# Designing a nanobody against a Hymenobacter acyl carrier protein

Target, an acyl carrier protein from Hymenobacter: MLATPSLPSGDLTRHVKHLIRRRKGVPLNRLRPTADLQAELGFDTLDLVDIILELEQHYRLTIPDEVPLRTINDFVQFLSRQQSNGSSARAA

Starting nanobody, numbered sequentially along the chain: QVQLAESGGGLVQAGGSLRLSCAASGRTFSIKAMGWFRQAPGKERDFVAGIKVPSRRTYYADSVKGRFTITRDNYKNTLYLQMDSLKPEDTAVYYCKGKVPDSDTGDYYDVWGQGTLVTVSS

Co-folded model of the target and the binder:
């Protein structure tokens, strides 16, 4: 069940899924946004760190250690919040 | 086509230091991320530290932050783990891991070393 009316950006969800397909090899049809990356999709911590660092480089941000990142939705929610704050500041 | 070999494990007293090495051979230019894992007796393999290969970006498990340092020597194709202020709970077999893209498919695969034993005595 989705907690919000829509994911803040379908583009963010698509980007995270495609990154995971390239870097971990999980097919897109297995990448449910609510699936636990470690328990269900076979991620270890290096796999997660690889994704985190790619996203930090691409979006030019830092993901704090205390942010829980267990699912694709967790990544998308964090990135969406950062884009709203960062994009508004830069556009001003 | 990438092989990883760990060395540098051994017996050390608590509070001591060790440096582990992971020598990479084969098509080492294709390695994109590397890291150290450890497995204590009766436990699952746990992440210790990771490094992104083109950059110097590093990441550490909370239990080793401030005590362990991961580095890579690009000229020697060798990953290092400097372990300082060692504790008995650091006792484990330490494994090196690399993430490598398959040149034919583009999918990434994992390469693991054989492991090196670190024993920290009190």
């Amino acid at each position: 069940m989705l907690a919000t009316p829509s994911l803040p950006s379908g583009d963010l969800t698509r980007h995270v899924k495609h990154l995971i397909r390239r870097r971990k090899g999980v097919p897109l049809n297995r990448l449910r946004p609510t699936a636990d990356l470690q328990a269900e999709l076979g991620f270890d911590t290096l796999d997660l760190v690889d994704i985190i660092l790619e996203l930090e480089q691409h979006y030019r941000l830092t993901i704090p250690d205390e942010v829980p990142l267990r699912t694709i939705n967790d990544f998308v929610q964090f990135l969406s919040r950062q884009q709203s704050n960062g994009s508004s500041a830069r556009a001003a | 086509q990438v092989q990883l070999a760990e060395s540098g494990g051994g017996l050390v007293q608590a509070g001591g230091s060790l440096r582990l090495s992971c020598a990479a051979s084969g098509r080492t230019f294709s390695i994109k991320a590397m890291g150290w894992f450890r497995q204590a007796p009766g436990k699952e393999r746990d992440f210790v530290a990771g490094i992104k290969v083109p950059s110097r970006r590093t990441y550490y498990a909370d239990s080793v932050k401030g005590r362990f340092t991961i580095t890579r020597d690009n000229y020697k194709n060798t990953l290092y783990l400097q372990m300082d202020s060692l504790k008995p709970e650091d006792t484990a077999v330490y494994y090196c891991k690399g993430k490598v893209p398959d040149s034919d498919t583009g999918d990434y695969y994992d390469v693991w070393g054989q492991g090196t034993l670190v024993t920290v005595s009190s």

All structures and outcomes here are computed rather than measured, with each sequence change judged from a predicted interface.

## Trial 1: T28N

Problem: The starting nanobody is the first template. What does T28N, in its CDR1 loop, do to predicted binding?

Solution: Computed binding goes up, and this variant becomes the template. Neither the old threonine nor the new asparagine keeps a steady contact with the target, so the contacts do not explain the gain.

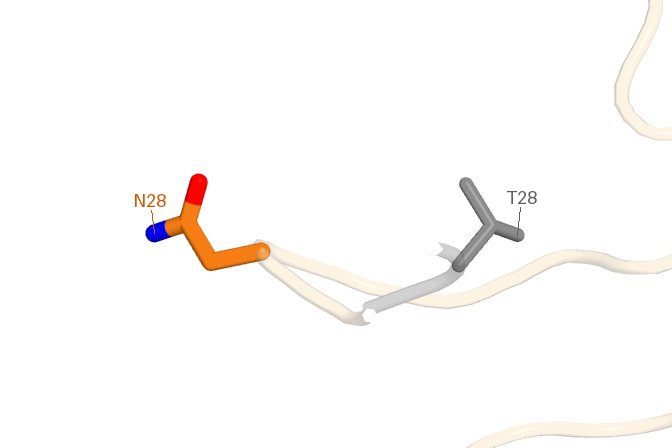
T28N with the old binder laid onto the new pose, the old side chain gray and the new one orange; target residues, blue in close-ups, are too distant to be drawn. Dashes in these pictures mark polar contacts in a single prediction; only those that persist from model to model count as bonds in the text.

## Trial 2: D107N

Problem: D107N replaces an acid in CDR3 with its neutral amide. Does the charge matter?

Solution: Computed binding holds about level, and the template stays. The binder's Asp107 forms a salt bridge with target Arg21, whereas asparagine only grazes target Arg22. That bridge seems dispensable, perhaps because exposed charges are nearly as well satisfied by water.

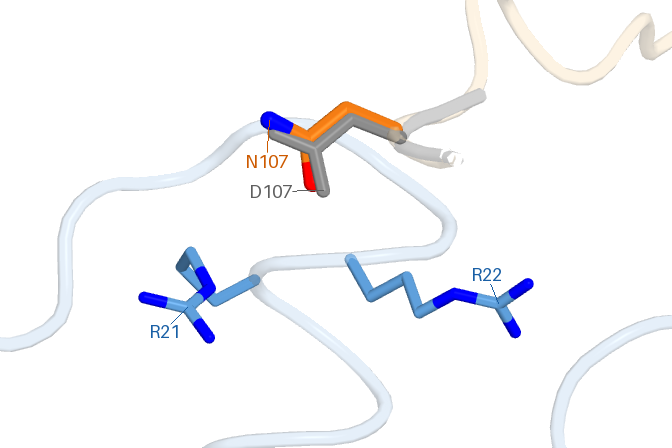
D107N beside target Arg21 and Arg22.

## Trial 3: R57Y + Y108W

Problem: What follows from R57Y + Y108W, which puts an aromatic ring in CDR2 and enlarges one in CDR3?

Solution: Computed binding goes up, and both swaps enter the template. Binder Tyr57 gives up the arginine's salt bridge to target Glu56 but still rests on Leu53, a nonpolar partner suited to a ring. Binder Trp108 keeps the backbone hydrogen bond to target Arg22 and lies against Arg23 and Asp50, losing the tyrosine's hydrogen bond to Arg23.

Elsewhere, binder Ala33 meets target Leu46 and binder Asp107 pairs with target Arg22, while binder Lys52 loses its bridge to target Glu54. Better packing may outweigh the lost polar contacts, but neither swap can be credited alone.

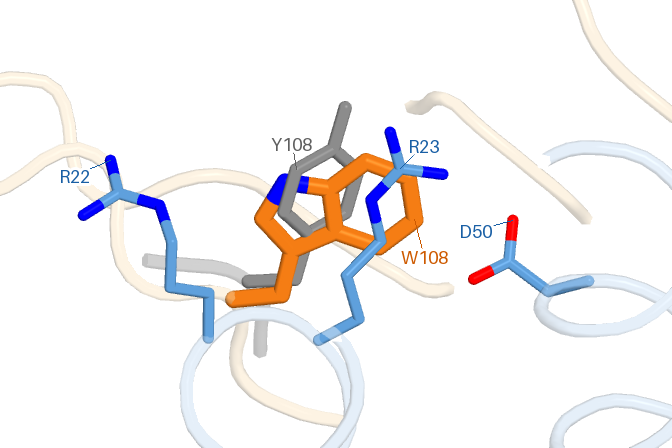
Y108W with target Arg22, Arg23 and Asp50.

## Trial 4: G35S + D107E + W108Y

Problem: G35S + D107E + W108Y adds a small side chain in CDR1, lengthens a CDR3 acid and restores the tyrosine beside it. How does the combination fare?

Solution: Computed binding goes down sharply, and the model cannot place the nanobody reliably. In the template, which stands, Gly35 just reaches target Leu46, Asp107 bridges to target Arg21 and Arg22, and Trp108 lies on target Arg23 and Asp50. Tyrosine has already been accommodated at binder position 108, so suspicion leans toward the other swaps. Serine might crowd the space near the target's leucine, though this trial cannot establish that.

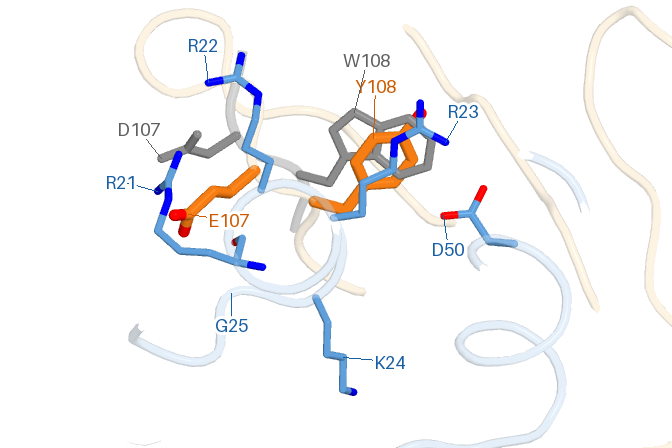
W108Y and D107E laid onto the earlier design's pose, near target Arg21 through Gly25 and Asp50.

## Trial 5: K99E

Problem: What happens when K99E reverses a charge in CDR3?

Solution: The result is a steep drop in computed binding, with no dependable docking position, so the swap is left behind. Binder Lys99 forms a salt bridge with target Asp47, donates a hydrogen bond to the backbone of Arg23 and leans on Leu46. Glutamate can supply neither polar interaction and would probably repel the target's nearby acids.

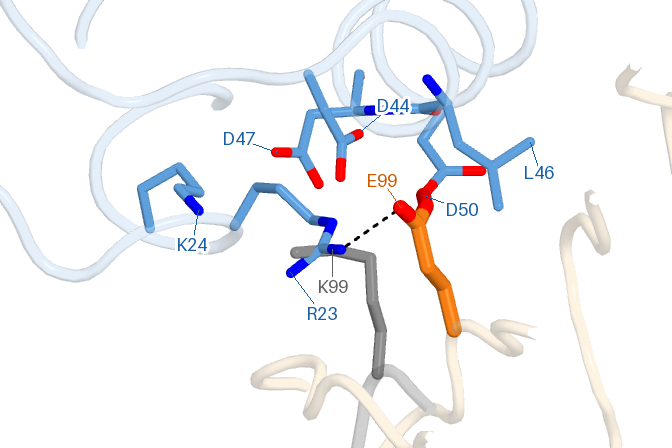
K99E among target Arg23, Lys24, Asp44, Leu46, Asp47 and Asp50.

## Trial 6: K32S + A33D + W108Y

Problem: K32S + A33D + W108Y makes CDR1 more negative and returns tyrosine to CDR3. Which way does the prediction move?

Solution: Up goes computed binding, and this becomes the template. Binder Lys32 had no steady partner, while its replacement serine brushes target Arg23. Binder Asp33 trades the alanine's contact with target Leu46 for a salt bridge to Arg23, despite sitting near the like-charged Asp50. Binder Tyr108 regains its hydrogen bond to target Arg23 and retains the backbone bond to Arg22.

Binder Lys52 also recovers its bridge to target Glu54, although binder Lys99 leaves target Leu46 and binder Asp107 lets go of target Arg22. A more welcoming setting for the target's Arg23 is a plausible explanation, but the credit belongs to the swaps as a group.

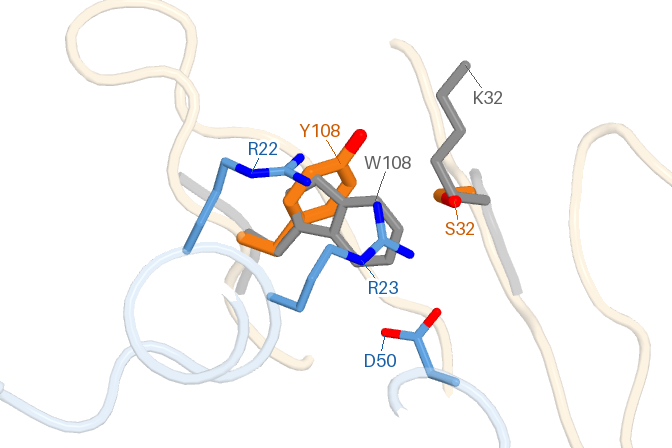
W108Y and K32S with target Arg22, Arg23 and Asp50.

## Trial 7: K52P

Problem: Can K52P, a compact proline in place of a CDR2 lysine, serve this interface?

Solution: Computed binding falls a long way, and the template is unchanged. Binder Lys52 bridges to Asp50 and Glu54 on a target helix and lies along Leu53. Proline touches target Val49 and Leu53 but has no charge to offer the acids. The lost pairing likely costs more than is saved by removing a positive charge near target Arg23, and proline may also strain the loop.

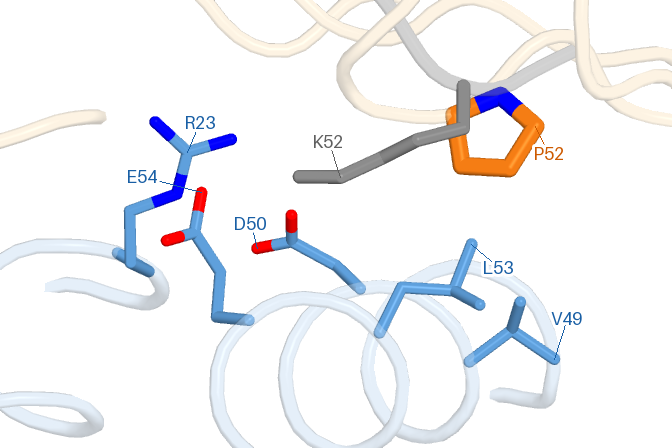
K52P with target Arg23, Val49, Asp50, Leu53 and Glu54.

## Trial 8: K99Q

Problem: K99Q puts a long, neutral, polar side chain in CDR3. Is it a substitute for lysine?

Solution: Computed binding goes down heavily, no convincing complex emerges, and the template keeps its lysine. Glutamine could in principle hydrogen-bond to the backbone of target Arg23, but it cannot form a salt bridge with Asp47. Since a neutral residue fares badly as well as an acidic one, the positive charge itself seems to matter.

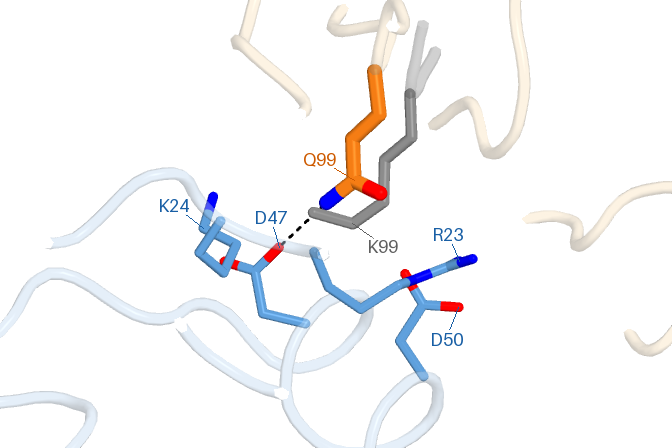
K99Q near target Arg23, Lys24, Asp47 and Asp50.

## Trial 9: G35N + Y57G

Problem: G35N + Y57G adds a side chain in CDR1 and removes one in CDR2. What is the net effect?

Solution: A large fall in computed binding leaves the pose uncertain, and neither swap is kept. Glycine at binder position 57 has no ring to cover target Leu53, while asparagine at 35 would bring polar bulk toward target Leu46. Either could spoil the fit against the nonpolar face of this helix.

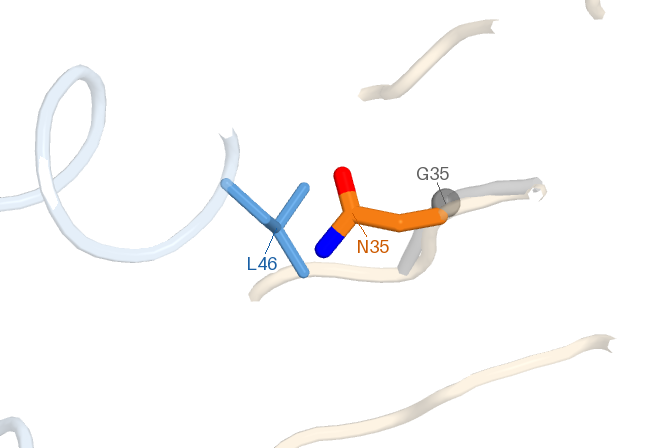
G35N laid onto the earlier design's pose, beside target Leu46.

## Trial 10: K52L + G106W

Problem: How does the prediction respond to K52L + G106W, which adds hydrophobic residues to CDR2 and CDR3?

Solution: Computed binding goes far down, so the template stands. Binder Leu52 nestles against target Leu46, Val49 and Leu53, and the binder's Phe47, Tyr57 and Tyr59 gain contacts along that helix. However, the bridges to target Asp50 and Glu54 vanish. Binder Trp106 finds no steady partner, where glycine had skimmed target Arg22. As with proline at 52, extra nonpolar contact appears a poor exchange for charge pairing, though the tryptophan may share the blame.

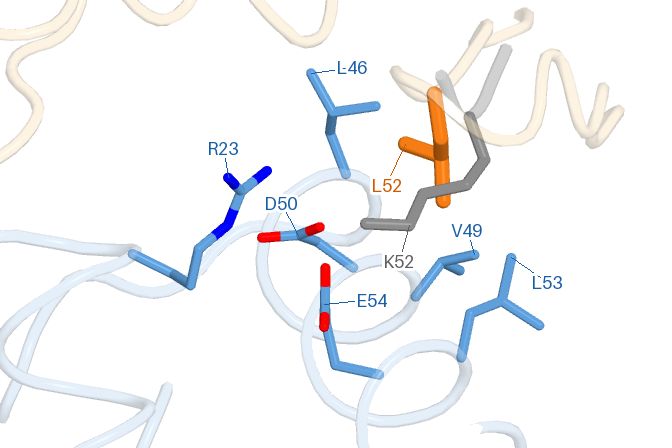
K52L with target Arg23, Leu46, Val49, Asp50, Leu53 and Glu54.

## Trial 11: Y59M + D110N

Problem: Y59M + D110N exchanges a CDR2 ring for a flexible chain and neutralizes a CDR3 acid. Where does that leave the design?

Solution: It ends up far below the template in computed binding and is set aside. Binder Met59 touches target Val49, as tyrosine did. Binder Asn110 escapes the like charge of target Asp47 but loses the salt bridge to Lys24, retaining only a faint contact. Binder Tyr57 picks up target Val49, while framework Phe37 slips off target Leu46. The lost bridge or the altered packing could be responsible.

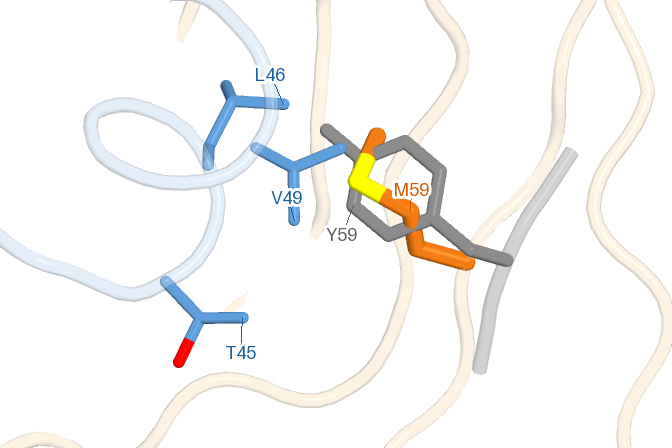
Y59M with target Thr45, Leu46 and Val49.

## Trial 12: K99H

Problem: What does K99H, introducing an imidazole ring into CDR3, bring about?

Solution: Computed binding drops steeply, and lysine stays. Binder His99 fits against target Leu46, Asp47 and Asp50 and hydrogen-bonds to Asp47. Yet histidine is shorter and mostly uncharged at neutral pH, and both the salt bridge and the bond to the backbone of target Arg23 are gone. Together with glutamate and glutamine, it suggests that this position needs a positive charge on a long arm.

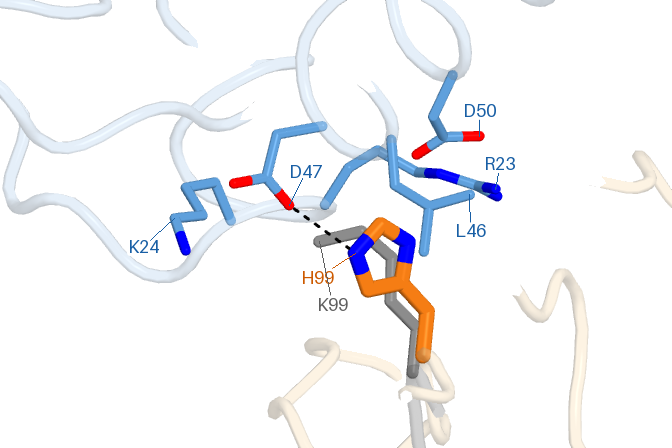
K99H among target Arg23, Lys24, Leu46, Asp47 and Asp50.

## Trial 13: S32K + Y108P

Problem: S32K + Y108P restores the CDR1 lysine and places a proline in CDR3. What comes of the pair?

Solution: Computed binding goes down by a wide margin, and both swaps are discarded. Binder Lys32 loses the serine's light touch on target Arg23. Binder Pro108 spreads over target Arg22 through Gly25 but lacks the tyrosine's hydrogen bonds to Arg22 and Arg23. Binder Lys99 also loses its hold on the target backbone, and binder Asp107 parts from target Arg21. The polar network around this helix end seems to loosen, though the swaps are not separated here.

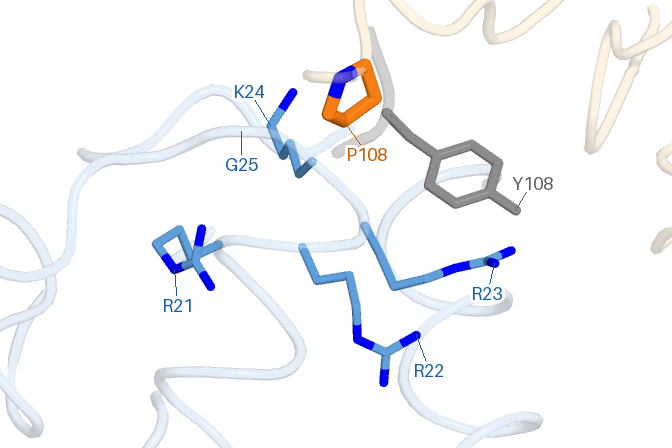
Y108P with target Arg21 through Gly25.

## Trial 14: G35D + D107N

Problem: G35D + D107N adds an acid to CDR1 and takes one from CDR3. How does this compare with the template?

Solution: Computed binding is much lower, with no trustworthy pose, and the template holds. Asparagine at binder position 107 cannot form the salt bridge to target Arg21, but that made little difference in trial 2. The likelier cause is binder Asp35, which would put a charge beside the nonpolar target Leu46, where glycine leaves room.

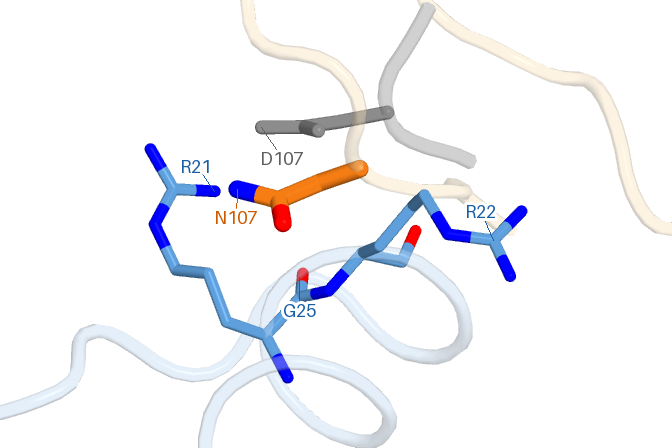
D107N laid onto the earlier design's pose, near target Arg21, Arg22 and Gly25.

## Trial 15: Y108P

Problem: What does Y108P do in CDR3 on its own?

Solution: Computed binding again goes down sharply, so tyrosine remains. The binder's proline contacts target Arg22 through Gly25, and binder Tyr59 gains target Leu46, but the tyrosine's hydrogen bonds are missing. Proline has neither a backbone NH nor a hydroxyl to donate. Tyrosine and tryptophan both keep the backbone bond to target Arg22 and lay a ring on Arg23, which is probably what this position requires.

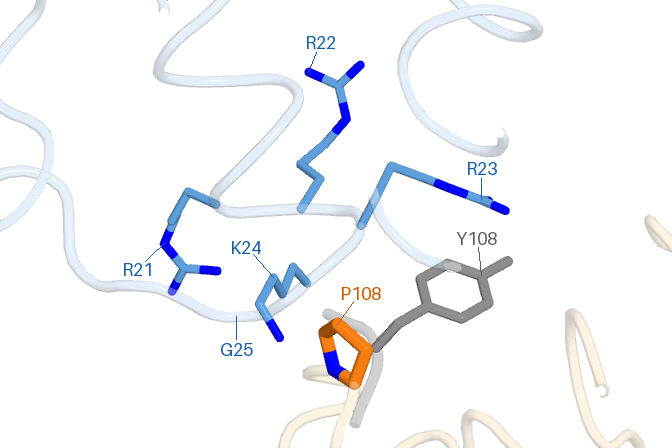
The single swap Y108P beside target Arg21 through Gly25.

## Trial 16: G106D + D107N

Problem: G106D + D107N shifts a negative charge one place along CDR3. Does the prediction shift with it?

Solution: Computed binding is essentially unchanged, and the template is retained. Binder Asp106 makes fuller contact with target Arg22 than glycine did, while binder Asn107 replaces the salt bridge to target Arg21 with a hydrogen bond. This part of the loop seems tolerant of small polar residues.

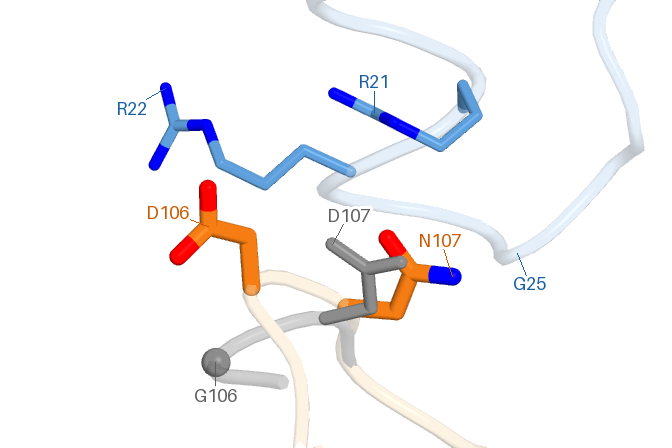
D107N and G106D with target Arg21, Arg22 and Gly25.

## Trial 17: K97N

Problem: How does the design respond to K97N, a shorter, uncharged residue at the base of CDR3?

Solution: Computed binding plunges, the model settles on no reliable arrangement, and the swap is dropped. Binder Lys97 bridges to target Asp44 and Asp47 while its hydrocarbon stem rests on Leu46. Asparagine has neither the reach nor the charge for this, and relief from the nearby positive charge of target Lys24 apparently cannot compensate.

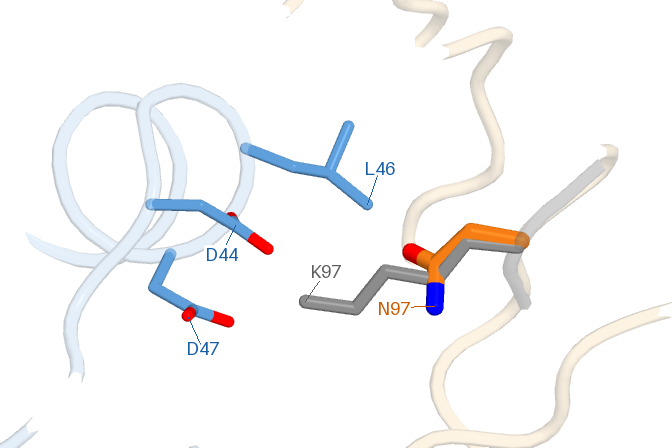
K97N laid onto the earlier design's pose, with target Asp44, Leu46 and Asp47.

## Trial 18: K97Y + D107R

Problem: K97Y + D107R puts a ring at the base of CDR3 and reverses a charge farther along. What is the outcome?

Solution: Computed binding goes down greatly, without a credible pose, and the template stays. Tyrosine at binder position 97 might cover target Leu46 but cannot balance the charges of Asp44 and Asp47. Arginine at binder position 107 would face target Arg21 with a like charge. Both may hurt, although trial 17 shows that replacing the lysine can be enough.

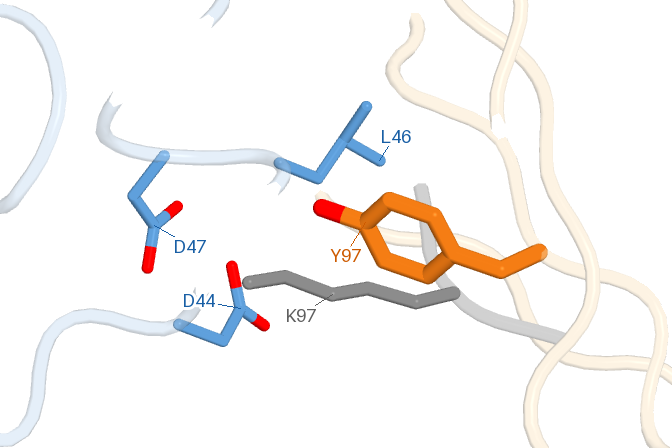
K97Y with target Asp44, Leu46 and Asp47.

## What this target wants

The best design is the template from trial 6, carrying T28N + K32S + A33D + R57Y, with Tyr108 back as it began. Its predicted interface is confident, and its computed binding is far above that of the starting nanobody.

Final sequence: QVQLAESGGGLVQAGGSLRLSCAASGRNFSISDMGWFRQAPGKERDFVAGIKVPSRYTYYADSVKGRFTITRDNYKNTLYLQMDSLKPEDTAVYYCKGKVPDSDTGDYYDVWGQGTLVTVSS

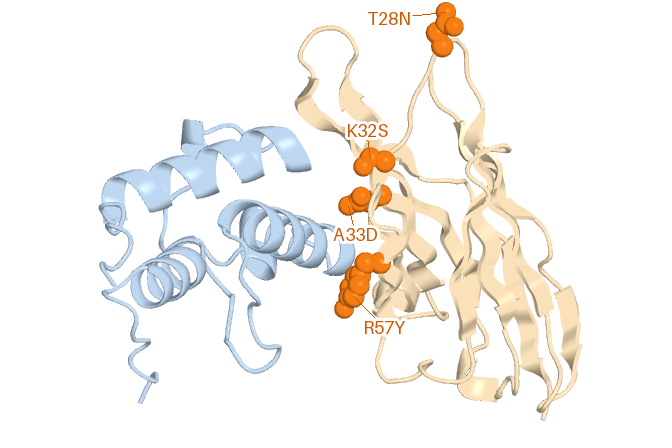
The final complex, with the target pale blue, the binder pale orange and side chains that differ from the start shown as orange spheres.

The predictions favor long, positive side chains facing the target's acids: binder Lys97 for Asp44 and Asp47, Lys99 for Asp47, and Lys52 for Asp50 and Glu54. Binder aromatics cover the neighbouring helix surface, with Phe37 on target Leu46, Phe47 on Thr45, Tyr59 on Val49 and Tyr57 on Leu53.

At the target's basic stretch, the predictions favor an aromatic residue at binder position 108 that preserves the backbone bond to Arg22. Binder Asp33 and Asp110 pair with target Arg23 and Lys24, though neither is tested alone. Binder positions 106 and 107 allow some polar variation.

The changes to avoid are replacing those lysines with neutral or acidic residues, putting proline at 108 and, less certainly because other swaps always accompany it, adding a side chain at binder Gly35. In these predictions, added nonpolar contact does not make up for lost charge pairing at the key lysines.